Biochemist: A tyrosine sits on a target loop in the middle of this site, with binder side chains gathered around it. The target is POP5, a ribonuclease P/MRP protein subunit from elapid snakes, and the binder is an antibody Fv.

Target sequence: MVRFRNRYFLCEIISEDPRCRQFIEERIVHSAVKNAVARIHGDFGAACCSNAFSVKYLNAYTRVVLFCCRKDFYRLLWSSLPFITQLENRSQHCSCSFNTLHVGGKLSLTRVCILIGHRERVTRKRTKQISLWESDIIEQEEKNSKGHK

Starting binder: VH: DVQLQESGPSLVKPSQTLSLTCSVTGDSIDSGSWSWIRKFPGNRLEYMGYVDLIDYTYYNPSLKSRISITRDTSKNQYYLDLNSVTTEDTATYYCANLEKGYWGQGTLVTVSA VL: DIVLTQSPATLSVTPGNSVSLSCRASQSIGFDLHWYQQKSHESPRLLIKYATTLASGIPSRFSGSGSGTDFTLSINSVETEDFGMYFCQQSYSMPLTFGGGTKLEIK

The two are predicted to dock like this:
């Protein structure tokens, strides 16, 4: 009967672990957040979290996730996100971090798509640039090795 | 059981738009990412793109100026539009949800005068 | 684009024998490789996800191994229903790419 106002968190999952993508699913992500809230805010946070938020959107290709949280609990959620350091499934885990891209009371799907599209362009550009720099480093090391005797 | 079924014309003339429909039964397109893939003569597969549950799209850069992927959740269908086709676009077109392993049977589209 | 090279292109086998199919990536893709089976006039069927995880409903005679650049699909004691086309697919980066396939046929 009570209508709750919501807060939305758009996050990206950042990891260098080669197994990471298979851990990016709703149940695993939801558990990671719940565990972080419990660790940071104790039994109070754990009790509040069980019904306080949901995973509304998740795309494992882009590693973007969208949470919907009740307004009453969003500060507990927001303060806990920086402390997520892994995704866990059974006895396996993957090191990661959550980068919060946007927090708001209203969800604009068009703005979310624009933010995701821009981030994907920047990520591709950065990856290509890093590959070029790595090639230059290898070439310099080969020259130094030959020059050193 | 989940089924994906491609439908649309089997013959398209050069310079026209190729338009295909994927009808999904047994699952909702309001979940996950829904893809188009094509297989050329000679068995080479090319990933074309996807649309997800918030209408975020990815298009293969090789097709980005010609491709559009859209959906209609009320019909539980999603669509491929490929503009300005040539004979090089002759292929078998599949709809798929790769995360869940769902594929359609494929539909052969021939582009010729 | 990440190139996936499958070998051999065709593999002839007598039912009951075991086989291995190879997929090699042009760069490291971690564990982001998936194996499919496609028989004539049928939809592709997911066999292995993330290099090593057997998909739901797939017989245990199928297994996957490898990581990085070299991946193997193994079929222990091939059955007559296993003949058809097998291909790998990477999900490490966009665009997603597929191998050229291996045809498994009866000897």
């Amino acid at each position: 009967m009570v209508r709750f106002r919501n807060r939305y968190f758009l996050c990206e999952i950042i990891s260098e672990d080669p197994r990471c993508r298979q851990f990016i699913e709703e149940r695993i992500v939801h558990s990671a957040v719940k565990n972080a809230v419990a660790r940071i805010h104790g039994d109070f946070g754990a009790a509040c979290c069980s019904n306080a938020f949901s995973v509304k959107y998740l795309n494992a290709y882009t590693r973007v996730v969208l949470f919907c949280c009740r307004k009453d609990f969003y500060r507990l959620l927001w303060s806990s996100l920086p402390f997520i350091t892994q995704l866990e499934n059974r006895s396996q885990h993957c090191s990661c971090s959550f980068n919060t891209l946007h927090v708001g009371g209203k969800l604009s799907l068009t703005r979310v798509c624009i933010l995701i599209g821009h981030r994907e362009r920047v990520t591709r550009k950065r990856t290509k640039q890093i590959s070029l720099w790595e090639s230059d480093i290898i070439e310099q090391e080969e020259k130094n090795s030959k020059g050193h005797k | 059981d989940v089924q994906l079924q491609e439908s649309g014309p089997s013959l398209v003339k050069p310079s026209q738009t190729l338009s295909l429909t994927c009808s999904v039964t047994g699952d909702s397109i309001d979940s996950g990412s829904w893809s188009w893939i094509r297989k050329f003569p000679g068995n080479r597969l090319e990933y074309m793109g996807y649309v997800d549950l918030i209408d975020y799209t990815y298009y293969n850069p090789s097709l980005k100026s010609r491709i559009s992927i859209t959906r209609d959740t009320s019909k539980n269908q999603y669509y491929l539009d490929l503009n300005s086709v040539t004979t090089e676009d002759t292929a078998t077109y599949y709809c798929a949800n790769l995360e869940k392993g769902y594929w359609g049977q494929g539909t052969l589209v021939t582009v010729s005068a | 684009d990440i190139v996936l090279t499958q070998s051999p292109a065709t593999l002839s086998v007598t039912p009951g024998n075991s086989v291995s199919l190879s997929c090699r990536a042009s760069q490291s893709i971690g564990f982001d490789l998936h194996w499919y089976q496609q028989k004539s006039h049928e939809s592709p069927r997911l066999l292995i996800k993330y290099a090593t995880t057997l998909a739901s409903g797939i017989p245990s005679r199928f297994s996957g191994s490898g990581s990085g650049t070299d991946f193997t699909l193994s079929i222990n004691s091939v059955e007559t229903e296993d003949f058809g086309m097998y291909f790998c697919q990477q999900s490490y980066s966009m665009p997603l790419t597929f191998g050229g396939g291996t045809k498994l046929e009866i000897k």

Structural biologist: That tyrosine is Y61. Every structure and binding verdict here is computed, not measured. Numbering runs sequentially along each chain, with HC and LC marking the binder's heavy and light chains. Besides the Y61 loop, the site includes a strand carrying target Y57 and N59, a helical patch from L109 to E120, and a stretch from P18 to Q22.

Biochemist: HC Y50, in CDR-H2, hydrogen-bonds to target N59 and lies against Y61. If we make HC Y50W, do we lose affinity?

Structural biologist: Yes, predicted affinity falls sharply against the starting design, our incumbent. The mutant has no reliable pose. Tryptophan is bulkier and lacks the hydroxyl, so it probably cannot serve both target residues as tyrosine does.

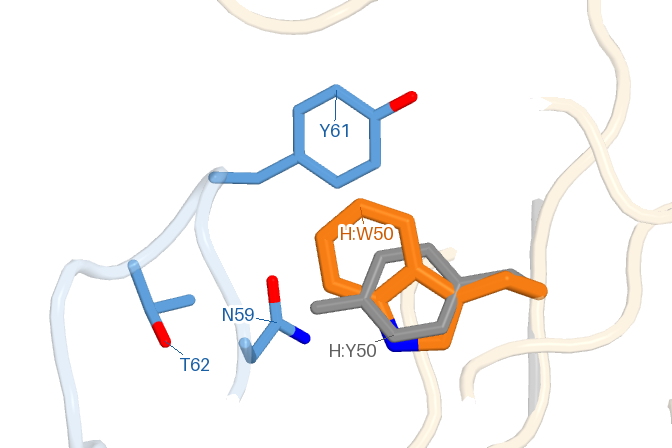
HC Y50W near target N59, Y61 and T62, with the old side chain gray, the new one orange and target residues blue. Here and below, any dashes link polar atoms that lie close in one sampled model; the text counts only contacts that most of the models share.

Biochemist: LC D32 in CDR-L1 forms a salt bridge with target R21, and LC Y50 in CDR-L2 rests on R21 and Q22. Does LC D32Y with LC Y50F reduce binding?

Structural biologist: Yes, it greatly reduces predicted binding, and the docking becomes uncertain. Losing the negative charge beside an arginine is the obvious suspect, but the two changes cannot be judged separately.

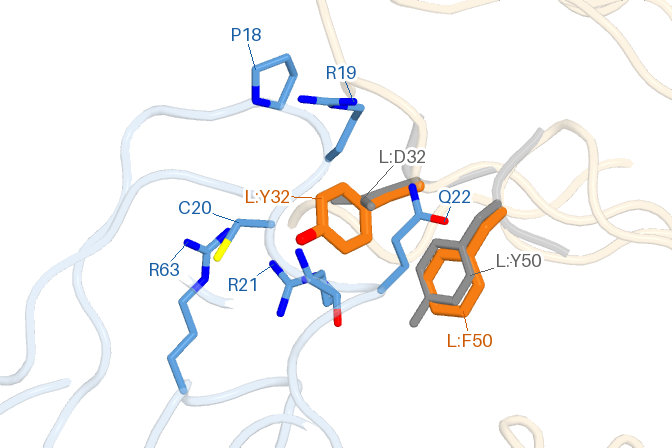
LC D32Y and LC Y50F overlaid on the earlier pose, near target P18, R19, R21 and Q22.

Biochemist: HC Y58, in CDR-H2, has no consistent contact with the target. Any binding benefit from HC Y58W?

Structural biologist: None. It's a serious predicted liability, with no dependable pose. The contacts don't explain why.

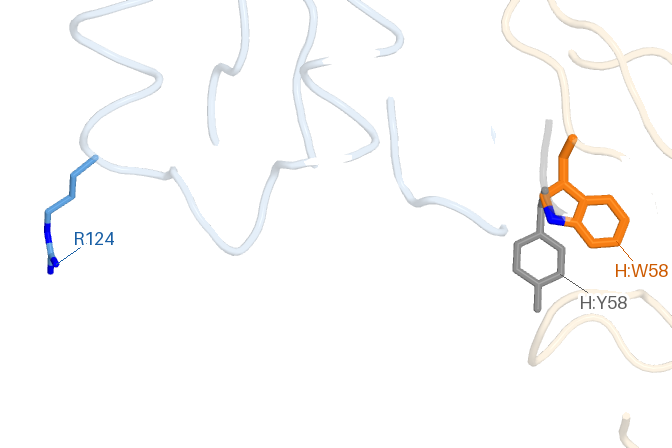
HC Y58W with target R124.

Biochemist: HC D52, in the same loop, hydrogen-bonds to target Y57 and N59 and presses against Y57. Is HC D52N harmful or helpful?

Structural biologist: Very harmful, apparently: the prediction no longer settles on a binding mode. Asparagine is nearly the same size, but it removes the charge and replaces an accepting oxygen with a donating amide group. I infer that this spot needs the carboxylate itself.

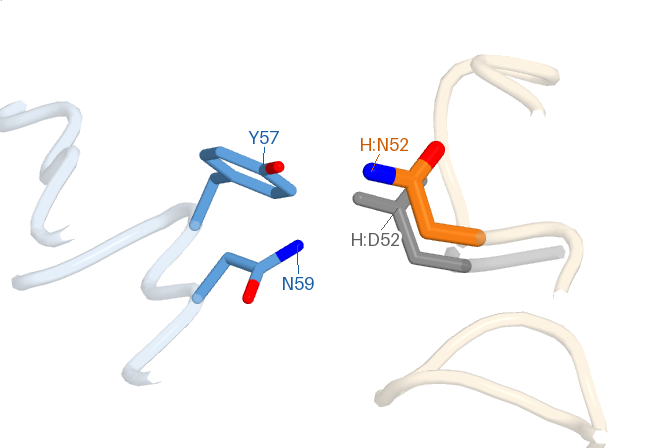
HC D52N overlaid on the earlier pose, beside target Y57 and N59.

Biochemist: Take that aspartate again, along with LC Y92 in CDR-L3, which makes a backbone hydrogen bond to target R21. Is binding preserved in the HC D52G, LC Y92D mutant?

Structural biologist: No, predicted binding is much reduced, and the placement is unreliable. Glycine has no side chain to bond with target Y57 or N59, which fits the asparagine result. The LC change may contribute too, but its share is unknown.

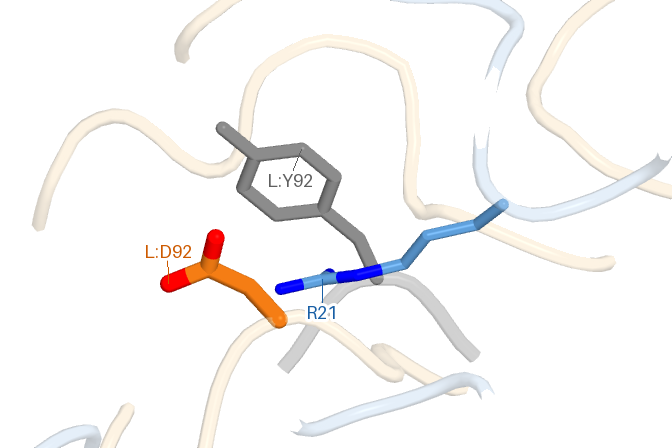
LC Y92D beside target R21.

Biochemist: LC F31, in CDR-L1, lies against target P18 and R19. If the binder carried LC F31N, would binding get stronger?

Structural biologist: No, it is expected to weaken greatly, and no trustworthy pose emerges. An aromatic ring can cover proline and the hydrocarbon part of arginine. A small polar amide probably offers too little of that surface.

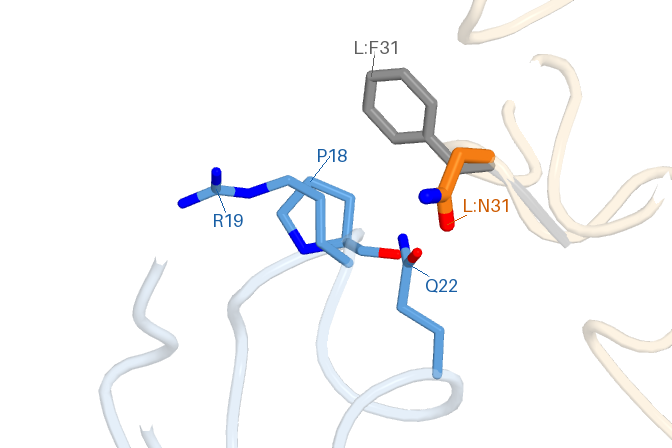
LC F31N overlaid on the earlier pose, near target P18, R19 and Q22.

Biochemist: HC Y56, in CDR-H2, touches C113 and I116 on the target's helical patch. Do we lose affinity with HC Y56L?

Structural biologist: Yes, predicted affinity falls, though less drastically. Leucine keeps target I116 but loses C113. Nearby, HC S33 and HC Y50 lose their packing with target Y61, and HC D52 loses its bond to N59. The shorter side chain may let the heavy chain settle differently.

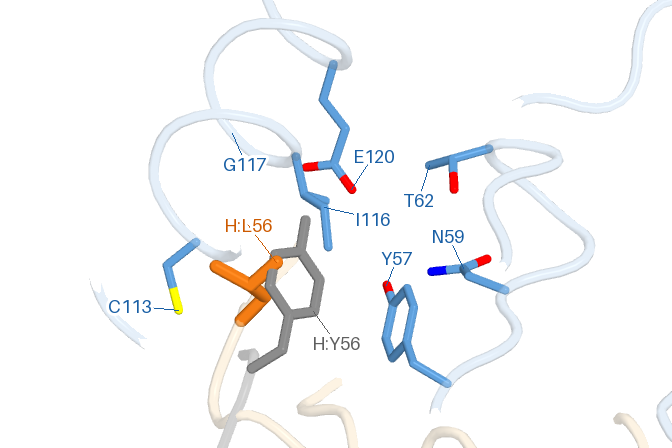
HC Y56L among target Y57, N59, C113, I116, G117 and E120.

Biochemist: HC S33, in CDR-H1, sits against target Y61. Does HC S33D reduce binding?

Structural biologist: Yes, it reduces it in the model. Aspartate still touches Y61, but HC E99 loses contact with that ring, and HC I54 with target C113. A further negative charge may be unwelcome beside an aromatic ring that already has a glutamate next to it.

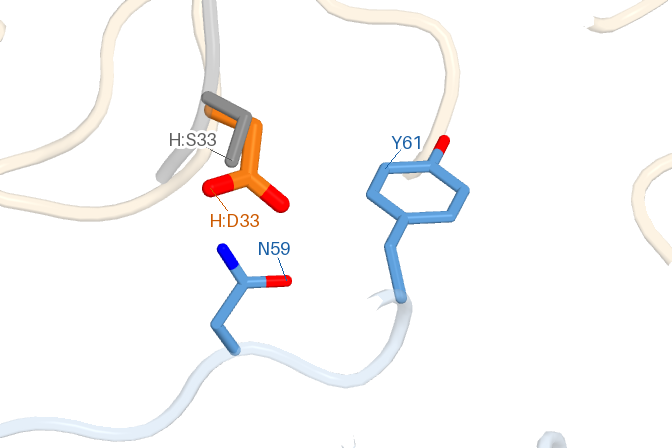
HC S33D beside target N59 and Y61.

Biochemist: HC Y56 contacts target C113 and I116, while LC Y50 contacts R21 and Q22. Any benefit from HC Y56F together with LC Y50S?

Structural biologist: None. It's a large predicted liability, and the complex is poorly defined. One change removes a hydroxyl and the other an entire ring. Lost cover over target R21 and Q22 is a plausible cause, but either change could be responsible.

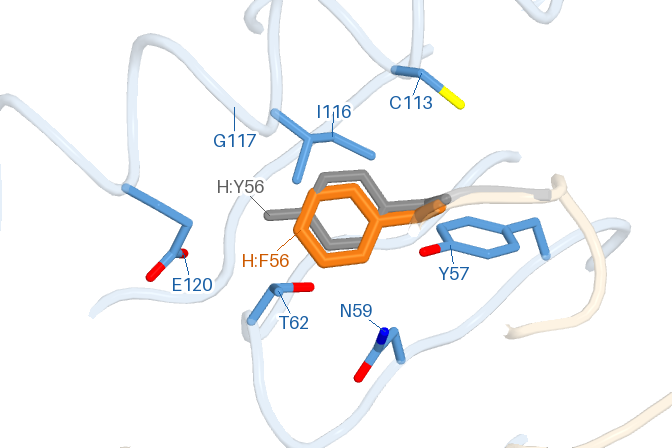
HC Y56F overlaid on the earlier pose, among target Y57, N59, C113, I116, G117 and E120.

Biochemist: Consider that LC tyrosine over target R21 and Q22 by itself. Is LC Y50P harmful or helpful?

Structural biologist: Strongly harmful, the prediction suggests, with no convincing pose. Proline removes the aromatic surface and may distort CDR-L2. All three mutants lacking this tyrosine fare badly, though only this one isolates the position.

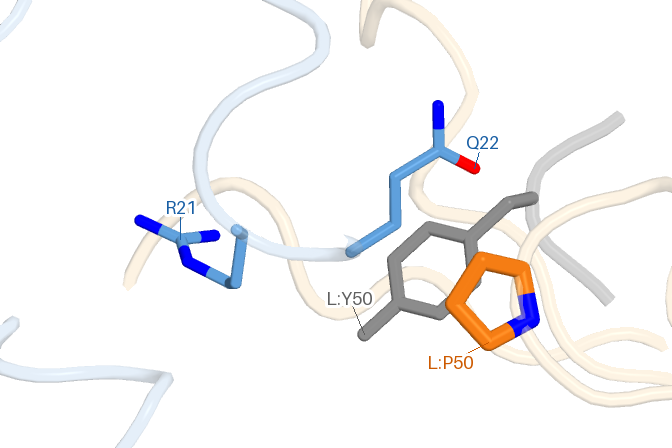
LC Y50P beside target R21 and Q22.

Biochemist: Back to HC S33 and its contact with target Y61. Is binding preserved in the HC S33P mutant?

Structural biologist: Preserved and improved, by prediction, so this becomes the incumbent. Proline packs against Y61, while HC E99 slips back from it. A compact, uncharged ring probably suits the tyrosine better than serine or aspartate does, and it may steady CDR-H1.

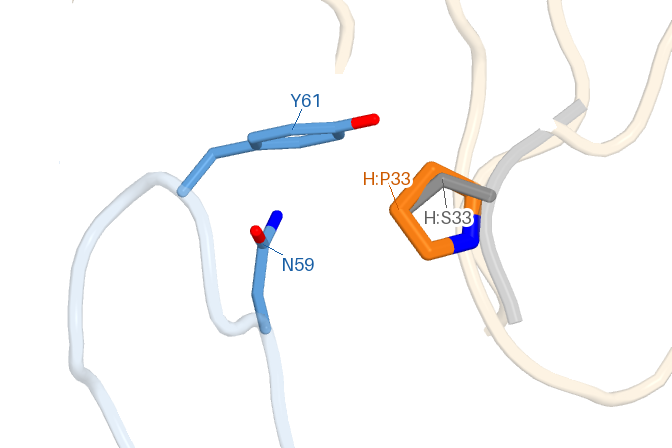
HC S33P near target N59 and Y61, with the old binder overlaid on the new pose.

Biochemist: HC L53, in CDR-H2, leans on target Y57. If the incumbent carried HC L53G, would binding get stronger?

Structural biologist: Yes, it is predicted to get stronger, and the new incumbent has both HC P33 and HC G53. Glycine hardly reaches Y57, and HC I54 loses target V112, so the contacts don't account for the gain. Perhaps glycine lets the loop turn with less strain.

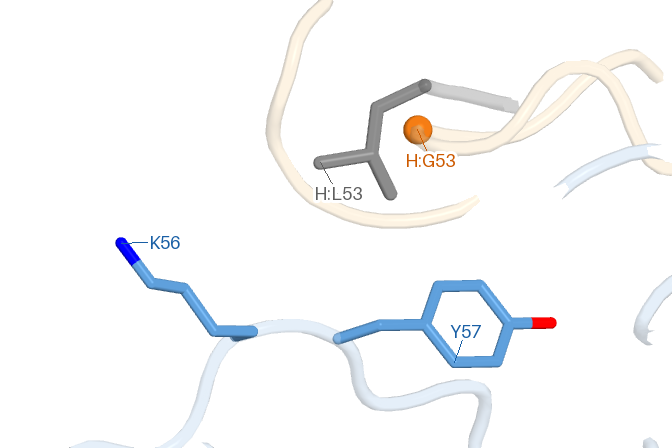
HC L53G near target K56 and Y57.

Biochemist: HC P33 rests on target Y61, and HC E99, in CDR-H3, now only grazes A60 and Y61. If we make HC P33N and HC E99L, do we lose affinity?

Structural biologist: No, we gain predicted affinity, and both changes join HC G53 in the incumbent. Asparagine keeps the Y61 contact and adds a hydrogen bond to target N59. Leucine packs against A60 and Y61, whose nonpolar surfaces should suit it better than glutamate. Both look useful, but neither can take the credit alone.

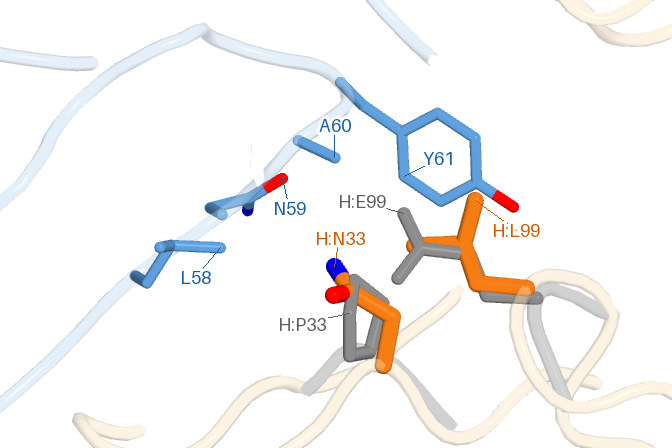
HC P33N and HC E99L near target L58, N59, A60 and Y61.

Biochemist: So HC N33 engages target N59 and Y61, and HC L99 covers A60 and Y61. Does HC N33G with HC L99Y reduce binding?

Structural biologist: Yes, computed binding drops far below the incumbent's, and the pose is lost to uncertainty. Glycine gives up the side-chain hydrogen bond, and tyrosine may be too large for leucine's space. Either or both could explain it.

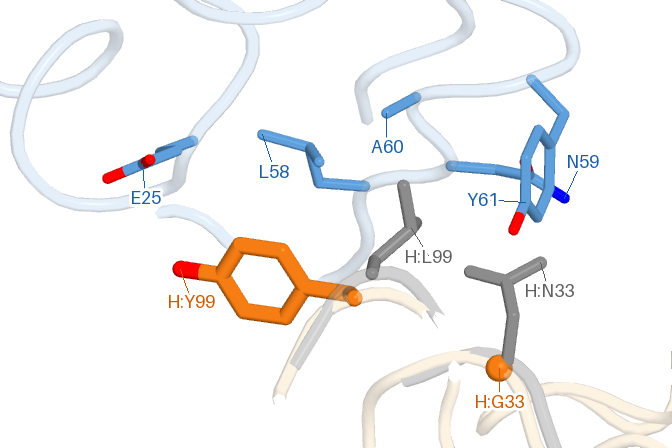
HC N33G and HC L99Y overlaid on the earlier pose, near target E25, N59, A60 and Y61.

Biochemist: LC F31 still lies against target P18 and R19. Any binding benefit from LC F31Y?

Structural biologist: No predicted benefit, no harm, so the incumbent keeps phenylalanine. Tyrosine holds both contacts and adds a hydrogen bond to R19, which may merely replace bonds to water. Set beside the asparagine mutant, this suggests that the ring is what matters.

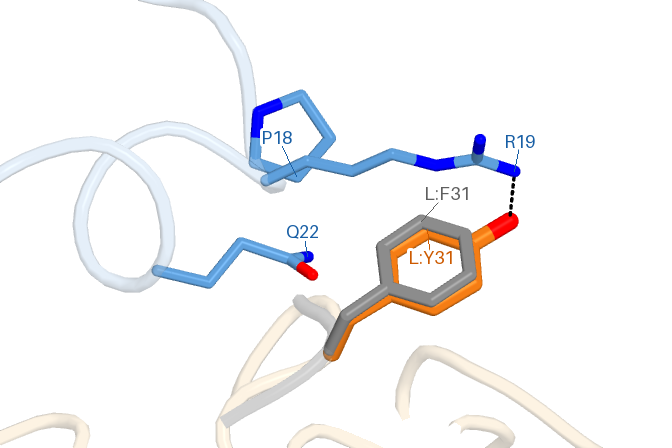
LC F31Y near target P18, R19 and Q22.

Biochemist: Which design is best overall?

Structural biologist: The one carrying HC S33N, HC L53G and HC E99L, with the light chain unchanged. It is predicted to bind far better than the start, and its interface is confidently modelled.

Final binder: VH: DVQLQESGPSLVKPSQTLSLTCSVTGDSIDSGNWSWIRKFPGNRLEYMGYVDGIDYTYYNPSLKSRISITRDTSKNQYYLDLNSVTTEDTATYYCANLLKGYWGQGTLVTVSA VL: DIVLTQSPATLSVTPGNSVSLSCRASQSIGFDLHWYQQKSHESPRLLIKYATTLASGIPSRFSGSGSGTDFTLSINSVETEDFGMYFCQQSYSMPLTFGGGTKLEIK

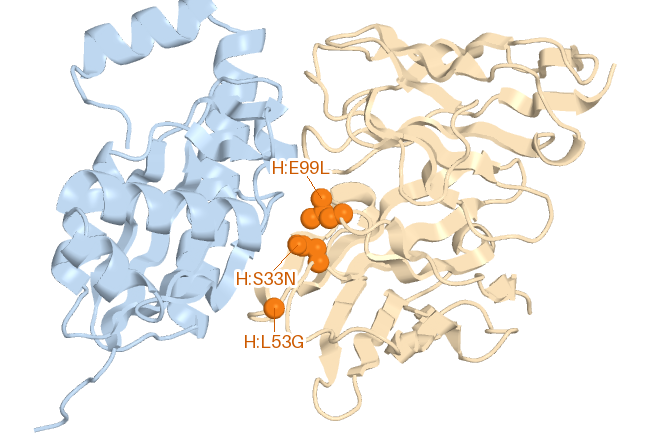
The final complex, with the target pale blue, the binder pale orange and side chains that differ from the start as orange spheres.

Biochemist: What does this target want from a binder?

Structural biologist: The predictions favor uncharged neighbors around target Y61: HC N33, Y50 and L99, with LC M94 and L96. Target N59 takes hydrogen bonds from HC N33, Y50 and D52, and that aspartate also bonds to target Y57. The helical patch is met by hydrophobic HC I54 and aromatic HC Y56, while glycine is preferred over leucine at HC 53.

On the light chain, they favor a phenylalanine or tyrosine at LC 31 against target P18 and R19, and tyrosine at LC 50 over R21 and Q22. Target R21 also has the salt bridge from LC D32 and backbone bonds from LC S91 and Y92, which look worth keeping, though none is tested alone.

They argue against tryptophan at HC 50 or 58, aspartate at HC 33, removing the carboxylate at HC 52, and giving up the aromatic ring at HC 56, LC 31 or LC 50.